Recognition of a Comamonas excisionase by a minibinder

A helical glutamate stood out in the site examined on the excisionase from Comamonas, a negative charge at the edge of a patch of isoleucines. Its partner was a minibinder of 80 residues. All structures and effects described here were computed, and none was confirmed by experiment.

Target sequence: MSSIELEAPQPVYLAADRYVTIRVYSAISGFTIKAIQRKIESGVWIQKREWVRAPDGHIFIDREGVQQWLTRGV

Starting binder: SEELALILRFETAMRNLRAAKGTPAQDAAWNELMAVKREMRAKLSKAGKKLAKKVMKKQKSVFAAYWGPDYDDDDFDDDQ

Co-folded model of the target and the binder:
Amino acid sequence: MSSIELEAPQPVYLAADRYVTIRVYSAISGFTIKAIQRKIESGVWIQKREWVRAPDGHIFIDREGVQQWLTRGV
Amino acid sequence: SEELALILRFETAMRNLRAAKGTPAQDAAWNELMAVKREMRAKLSKAGKKLAKKVMKKQKSVFAAYWGPDYDDDDFDDDQ
Repeated sequence: MSSIELEAPQPVYLAADRYVTIRVYSAISGFTIKAIQRKIESGVWIQKREWVRAPDGHIFIDREGVQQWLTRGV
Repeated sequence: SEELALILRFETAMRNLRAAKGTPAQDAAWNELMAVKREMRAKLSKAGKKLAKKVMKKQKSVFAAYWGPDYDDDDFDDDQ
């Protein structure tokens, strides 16, 4: 009955982050890690559209970018 | 051979990407490696792909440095 359970402080609700690691995105999306890697390596997903590089070189998936890719811009 | 030259280019691209980490050159090195990998997938024979896997395994630290712990190193399977 309290809305506290739905508030952002719960750890699982860090999924509100726009940018997630490949492992997290695989876990929440149904794409395998291999499938995500292949989309990045093939250029189907484009840097700064579906994924970005952190300053240390690590890759993060842009969840909003992938959603736009799936819907082809609505 | 053309396959061996491409695999050498792959090894060089991985070495360059490792050296470029955290510098302005890393995006260019990344793009070159991705281009080489796409060419290899299109052109390498099965024997060439096996050699490429051996070369890639020797450079696993490069992939971990950029892909992080999520990297799946099962590249150059014929049908993935």

That glutamate, target Glu41, met Met34, Lys37 and Arg38 from the binder's second helix. On the same helix, Asp27 paired with target Arg53, while Trp30 rested against target Trp51, Arg53 and Ile59. From the binder's third helix, Tyr66 made a main-chain hydrogen bond to target Ile59, and Trp67 lay across the isoleucine patch. An acidic binder tail ran past target Arg23 and Lys34.

All replacements were made in the binder. Each variant was compared with the baseline, meaning the best design up to that point.

1. Binding was examined with asparagine in place of Gln26, arginine in place of Ala64 and glutamate in place of Asp74, and the predicted result was parity with the baseline. Asn26 hydrogen-bonded to target Arg53 where glutamine had leaned against it, and the other positions remained peripheral. Binder Asp72 lost its backbone hydrogen bond to target Gln37, perhaps offsetting the new one. The starting design was retained.

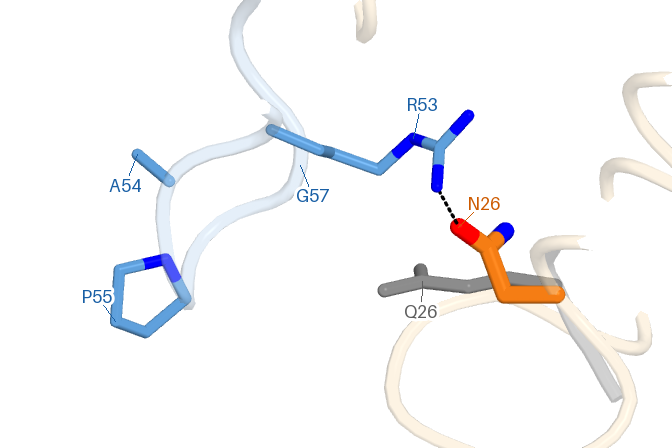
Asparagine (orange) in place of binder Gln26 (gray), with target Arg53, Ala54, Pro55 and Gly57 in blue. These views use one predicted model apiece and draw its polar contacts as dashes; the text follows the consensus of the predictions, so the two can differ.

2. Glutamate in place of Met34, considered with tyrosine in place of Asp72, tended to worsen predicted binding. Met34 had rested on target Glu41, and Asp72 had engaged target Lys34 and Gln37. The variant could not be placed reliably, so repulsion between the new glutamate and target Glu41 was only a plausible explanation.

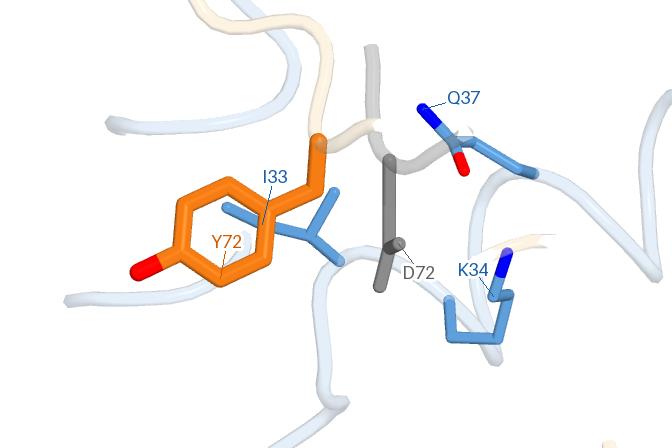
Tyrosine in place of binder Asp72, with target Ile33, Lys34 and Gln37.

3. Tyrosine in place of Asp27, leucine in place of Met34 and threonine in place of Asp70 were together computed to be affinity-reducing. The original residues had met target Arg53, Glu41 and Arg23, respectively. No dependable arrangement emerged, though removing carboxylates near the target's arginines may have weakened the attraction between the chains.

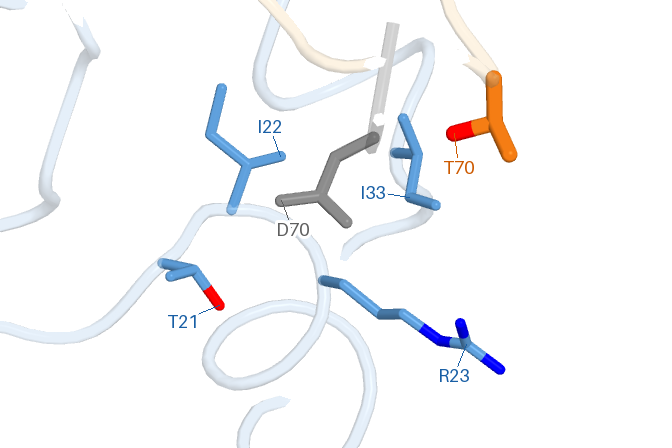
Threonine in place of binder Asp70, overlaid on the earlier design's pose, with target Thr21, Ile22, Arg23 and Ile33.

4. With alanine in place of Trp30, leucine in place of Arg38 and histidine in place of Gln80, predicted binding went down. The variant's contacts were uncertain. Alanine could hardly cover target Trp51, Arg53 and Ile59 as the indole had, and leucine could not reproduce the arginine's hydrogen bond to the backbone of target Glu41. Either loss might have mattered, whereas Gln80 had only grazed the target.

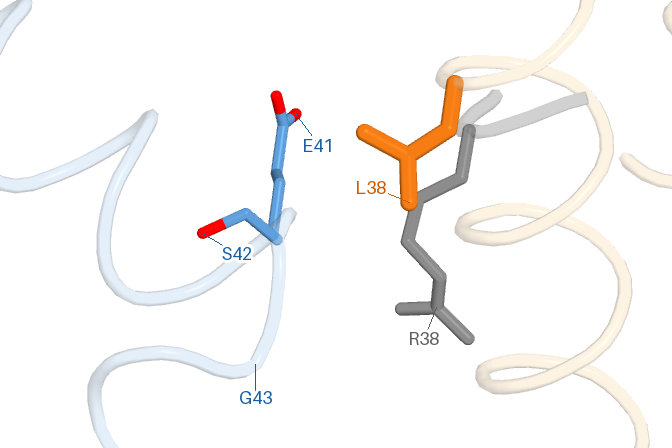
Leucine in place of binder Arg38, with target Glu41, Ser42 and Gly43.

5. The modelled effect on binding of asparagine in place of each of Asp27, Asp70 and Asp74 was negative. These aspartates had all been near basic target residues, Asp27 in a salt bridge with Arg53. Because asparagine keeps roughly the shape of aspartate, lost charge seemed the likely cause, although the complex was too uncertain to show where.

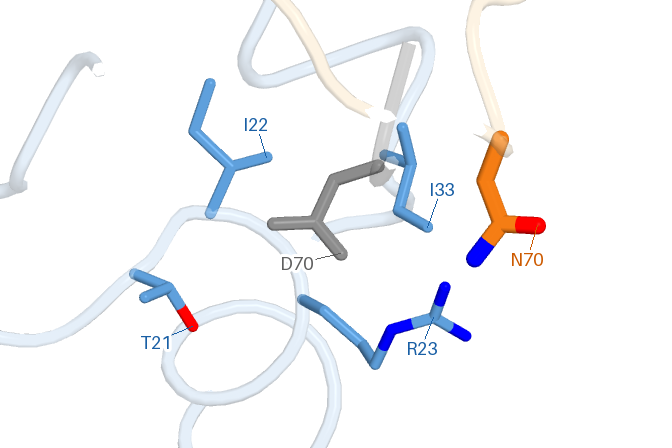
Asparagine in place of binder Asp70, with target Thr21, Ile22, Arg23 and Ile33.

6. Given phenylalanine in place of Gln26, lysine in place of Ala65 and glutamate in place of Trp67, the variant was expected to fall short of the baseline in binding. No trustworthy placement was found. Trp67 had covered target Ile22, Ile40 and Ile59 beside Glu41, a nonpolar and partly acidic setting that probably suited a carboxylate poorly. The accompanying replacements could also have contributed.

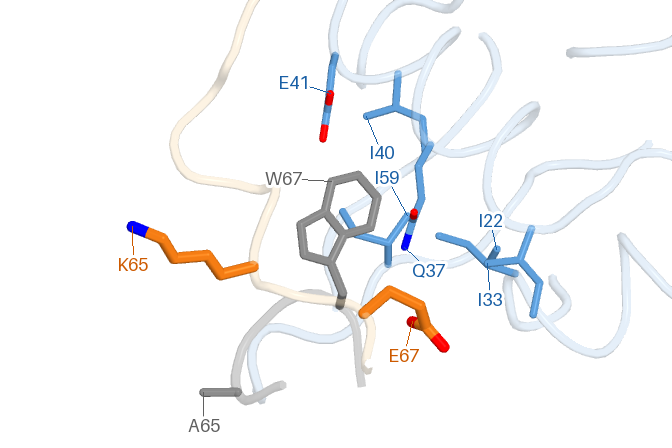
Glutamate in place of binder Trp67 and lysine in place of Ala65, with target Ile22, Gln37, Ile40, Glu41 and Ile59.

7. For glutamate in place of Trp30 and threonine in place of Asp70, the predicted result was a loss of binding relative to the baseline. The variant gave up both the ring lying over the target's strands and the aspartate at target Arg23. Its geometry remained unresolved, but an extra negative charge near target Arg53 apparently did not compensate.

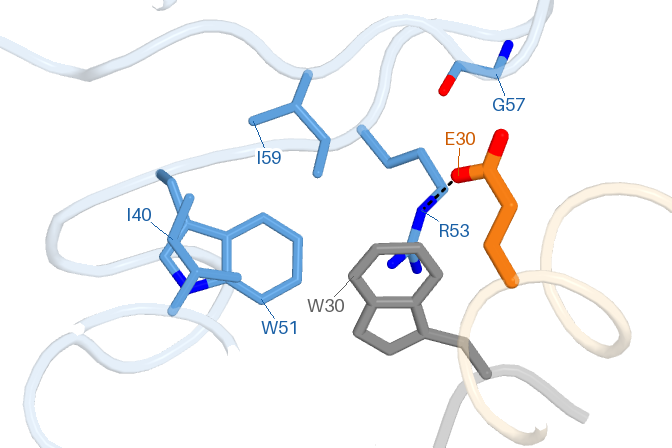
Glutamate in place of binder Trp30, with target Trp51, Arg53 and Ile59.

8. Taken together, histidine in place of Lys37, glutamate in place of Tyr66 and alanine in place of Asp74 tended to weaken modelled binding. New contacts could not be assigned. Histidine, shorter and mostly neutral, was unlikely to preserve the lysine's salt bridge with target Glu41, and losing the tyrosine may have unsettled the main-chain pairing with target Ile59.

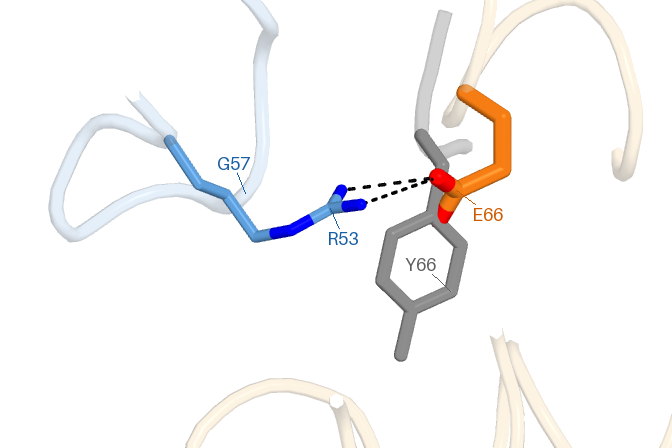
Glutamate in place of binder Tyr66, with target Arg53 and Gly57.

9. Lysine in place of binder Arg38 was computed to be affinity-neutral. The arginine had touched target Ser42 and hydrogen-bonded to the backbone of target Glu41, whereas lysine found no lasting partner. Those contacts therefore seemed dispensable, or were balanced by new packing of binder Lys21 and Asp70 against the target. The lysine was not kept.

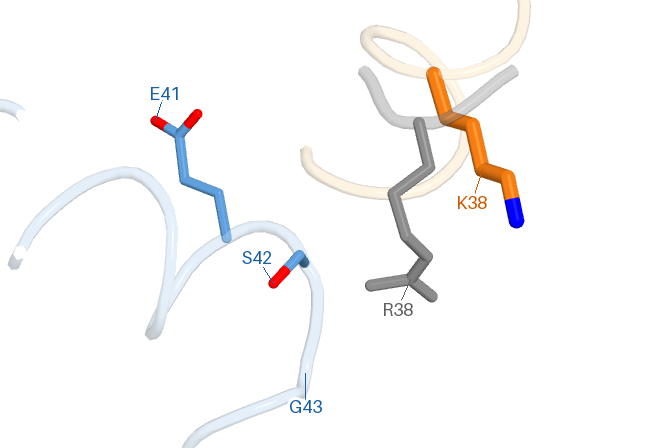
Lysine in place of binder Arg38, with target Glu41, Ser42 and Gly43.

10. With glutamate in place of Asp27 and glycine in place of Ala64, predicted binding stayed about level. The longer acid preserved the salt bridge with target Arg53, suggesting that charge mattered more there than reach. Glycine gave up only a glancing contact with target His58. The starting design remained the baseline.

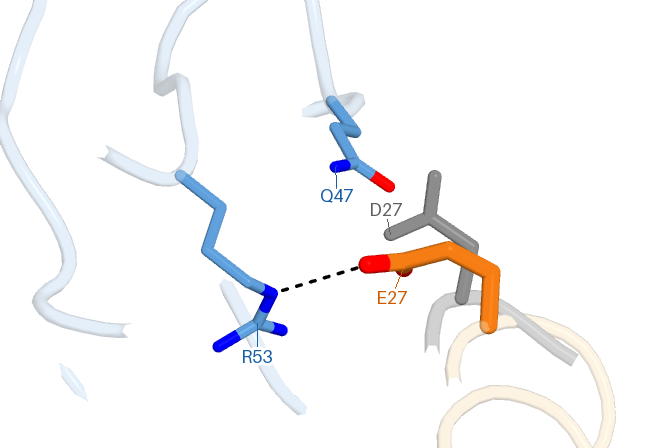
Glutamate in place of binder Asp27, with target Gln47 and Arg53.

11. The computed effect on binding of leucine in place of Gln26 and histidine in place of Tyr71 was roughly neutral. Leucine lay against target Arg53 as glutamine had, while histidine merely brushed target Gln37, on which tyrosine had rested. Both positions appeared somewhat tolerant, and neither replacement was carried forward.

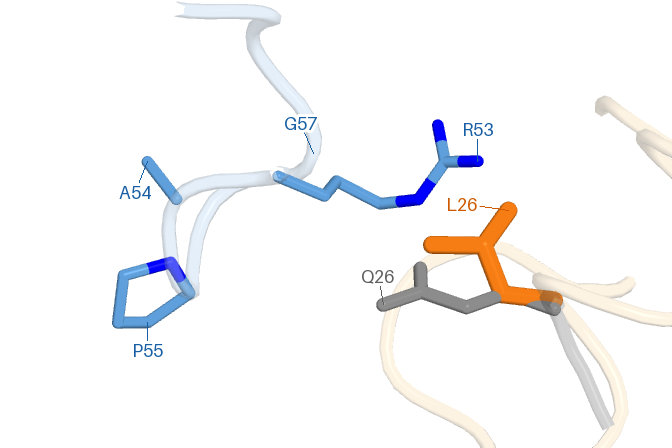
Leucine in place of binder Gln26, with target Arg53, Ala54, Pro55 and Gly57.

12. Given methionine in place of Phe63 and tyrosine in place of Trp67, the variant was expected to surpass the baseline in binding. Tyr67 lost the tryptophan's contact with target Ile40 but kept those with Ile22, Gln37, Glu41 and Ile59, and added a hydrogen bond to Glu41. A ring tipped with a hydroxyl plausibly suited this acid-edged nonpolar patch. However, Met63 now grazed target Glu41 and binder Gln26 gained a hydrogen bond to the backbone of target Pro55, so the credit could not be apportioned. Both replacements entered the baseline.

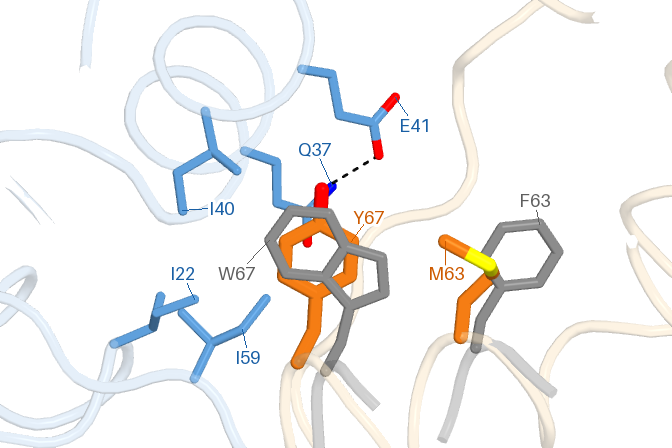
Tyrosine in place of binder Trp67 and methionine in place of Phe63, with target Ile22, Gln37, Ile40, Glu41 and Ile59.

13. Binding was examined with methionine in place of Tyr66, and the predicted result was a large loss. The tyrosine had lain against target Gly57 while its main chain paired with target Ile59, and without it no reliable complex emerged. Since methionine offers the same backbone groups, the aromatic side chain probably helped hold that pairing in position.

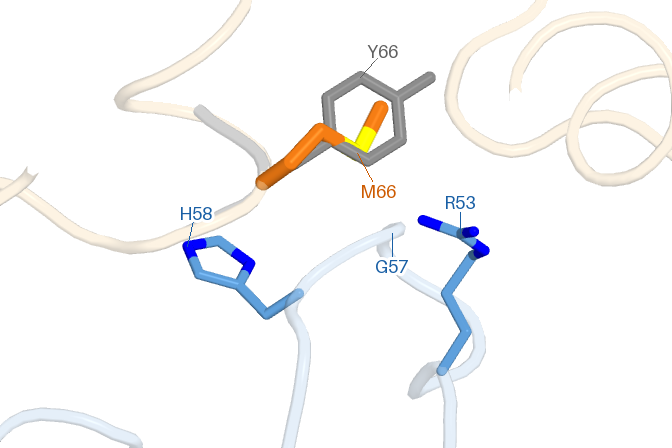
Methionine in place of binder Tyr66, with target Arg53, Gly57 and His58.

14. Considered jointly, methionine in place of Trp30, histidine in place of Asp70 and glutamate in place of Gln80 tended to worsen predicted binding. Met30 scarcely reached target Arg53 and lacked the indole's contact with target Ile59. His70 made a hydrogen bond to target Arg23 where the baseline had a salt bridge, and residue 80 stayed free. Reduced packing, lost charge pairing or both could have been responsible.

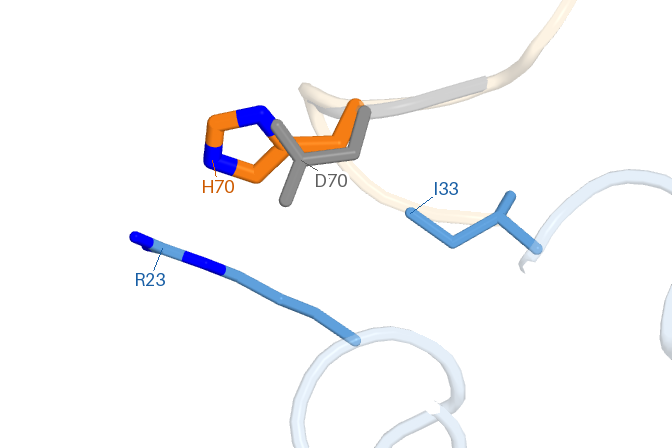
Histidine in place of binder Asp70, with target Arg23 and Ile33.

15. Leucine in place of Lys21, with phenylalanine in place of Tyr66, was predicted to be affinity-reducing. Leucine forfeited the hydrogen bond to the backbone of target Asp56, and binder Gln26 lost its own to target Pro55. Phe66 kept the main-chain pairing with target Ile59, but its packing moved from target Gly57 to Arg53 and Ile59. A looser hold on the target's loop was one possible cause, inseparable here from the missing hydroxyl.

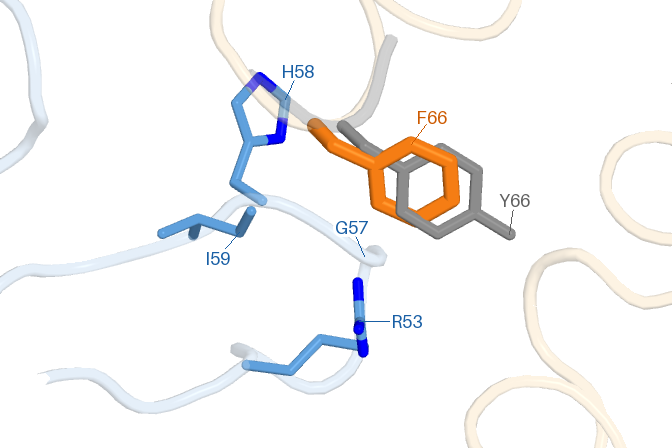
Phenylalanine in place of binder Tyr66, with target Arg53, Gly57, His58 and Ile59.

16. With glutamate in place of Asp72, predicted binding went up. Glu72 retained the contact with target Lys34 and the backbone hydrogen bond to target Gln37, and also reached target Ile33. Binder Asp75 regained a salt bridge with target Lys34, although binder Asp74 approached the like charge of target Glu41. The extra methylene seemed to seat the tail better overall, and the replacement was kept.

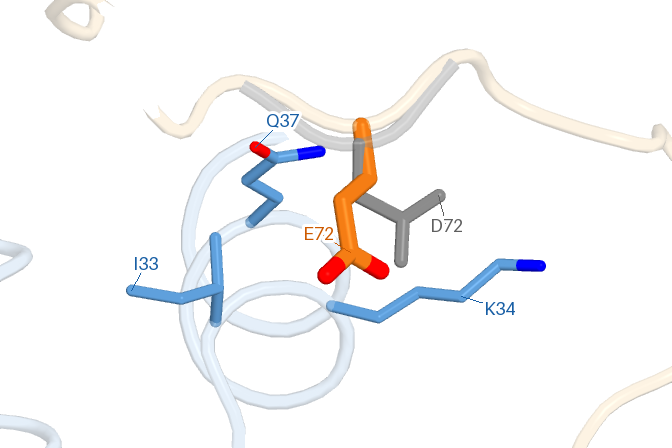
Glutamate in place of binder Asp72, with target Ile33, Lys34 and Gln37.

17. The modelled effect on binding of isoleucine in place of Met14, arginine in place of Lys21 and valine in place of Asp73 was positive. Arg21 preserved the lysine's hydrogen bond to the backbone of target Asp56, though not its packing, and neither Ile14 nor Val73 engaged the target consistently. The contacts did not explain the gain. All three replacements joined the baseline.

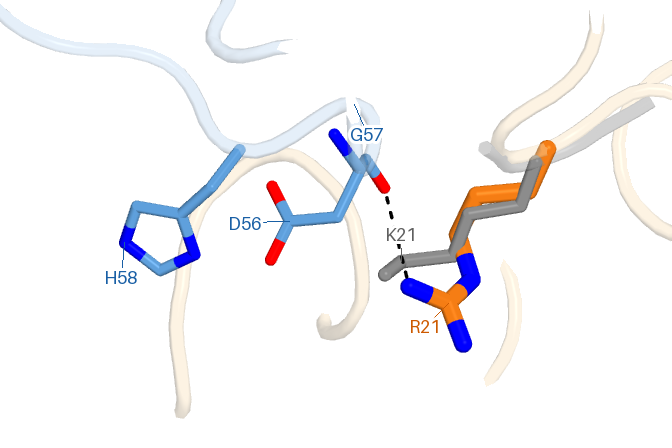
Arginine in place of binder Lys21, with target Asp56, Gly57 and His58.

18. Given serine in place of Gly68, the variant was expected to fall far short of the baseline in binding. Neither residue made a persistent target contact, and the loss of the hydrogen bond from binder Gln26 to target Pro55 seemed an incomplete explanation. Glycine adopts backbone angles unfavorable to other residues, and the loop just after binder Tyr67 may have needed that freedom.

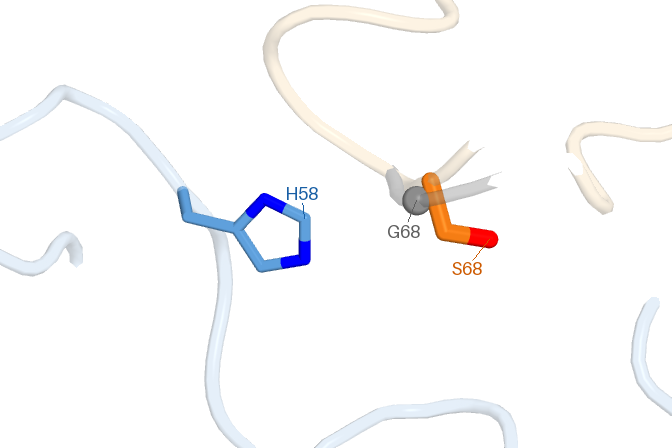
Serine in place of binder Gly68, with target His58.

The best design overall was variant 17, which carried Ile14, Arg21, Met63, Tyr67, Glu72 and Val73. It was predicted to bind far better than the starting design, through a confidently modelled interface.

Final binder: SEELALILRFETAIRNLRAARGTPAQDAAWNELMAVKREMRAKLSKAGKKLAKKVMKKQKSVMAAYYGPDYEVDDFDDDQ

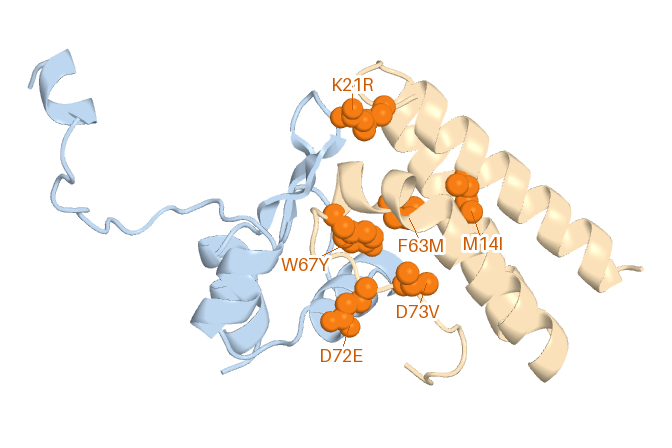
The whole final complex, with the target in pale blue, the binder in pale orange and side chains differing from the start as orange spheres.

At the center of this site, the predictions favored aromatic binder residues: Tyr66 against target Gly57, with its main chain paired to Ile59; Tyr67 over target Ile22 and Ile59, with a hydrogen bond to Glu41; and Trp30 across target Arg53 and Ile59. Of these, only Tyr66 was tested alone.

Around that center they favored complementary charge, with either acid at binder position 27 facing target Arg53 and aspartate at 70 facing target Arg23. Binder Lys37 and Asp75 completed the pattern at target Glu41 and Lys34. Glutamate was preferred to aspartate at binder position 72, where it reached target Ile33, and a long hydrogen-bond donor at 21 appeared to suit the backbone of target Asp56.

The predictions argued most strongly against methionine at binder position 66 and serine in place of the loop residue Gly68. On the weaker evidence of combined replacements, they also discouraged shrinking Trp30, neutralizing the acids at 27 and 70, and placing a carboxylate at 34 or 67, next to the target's own glutamate.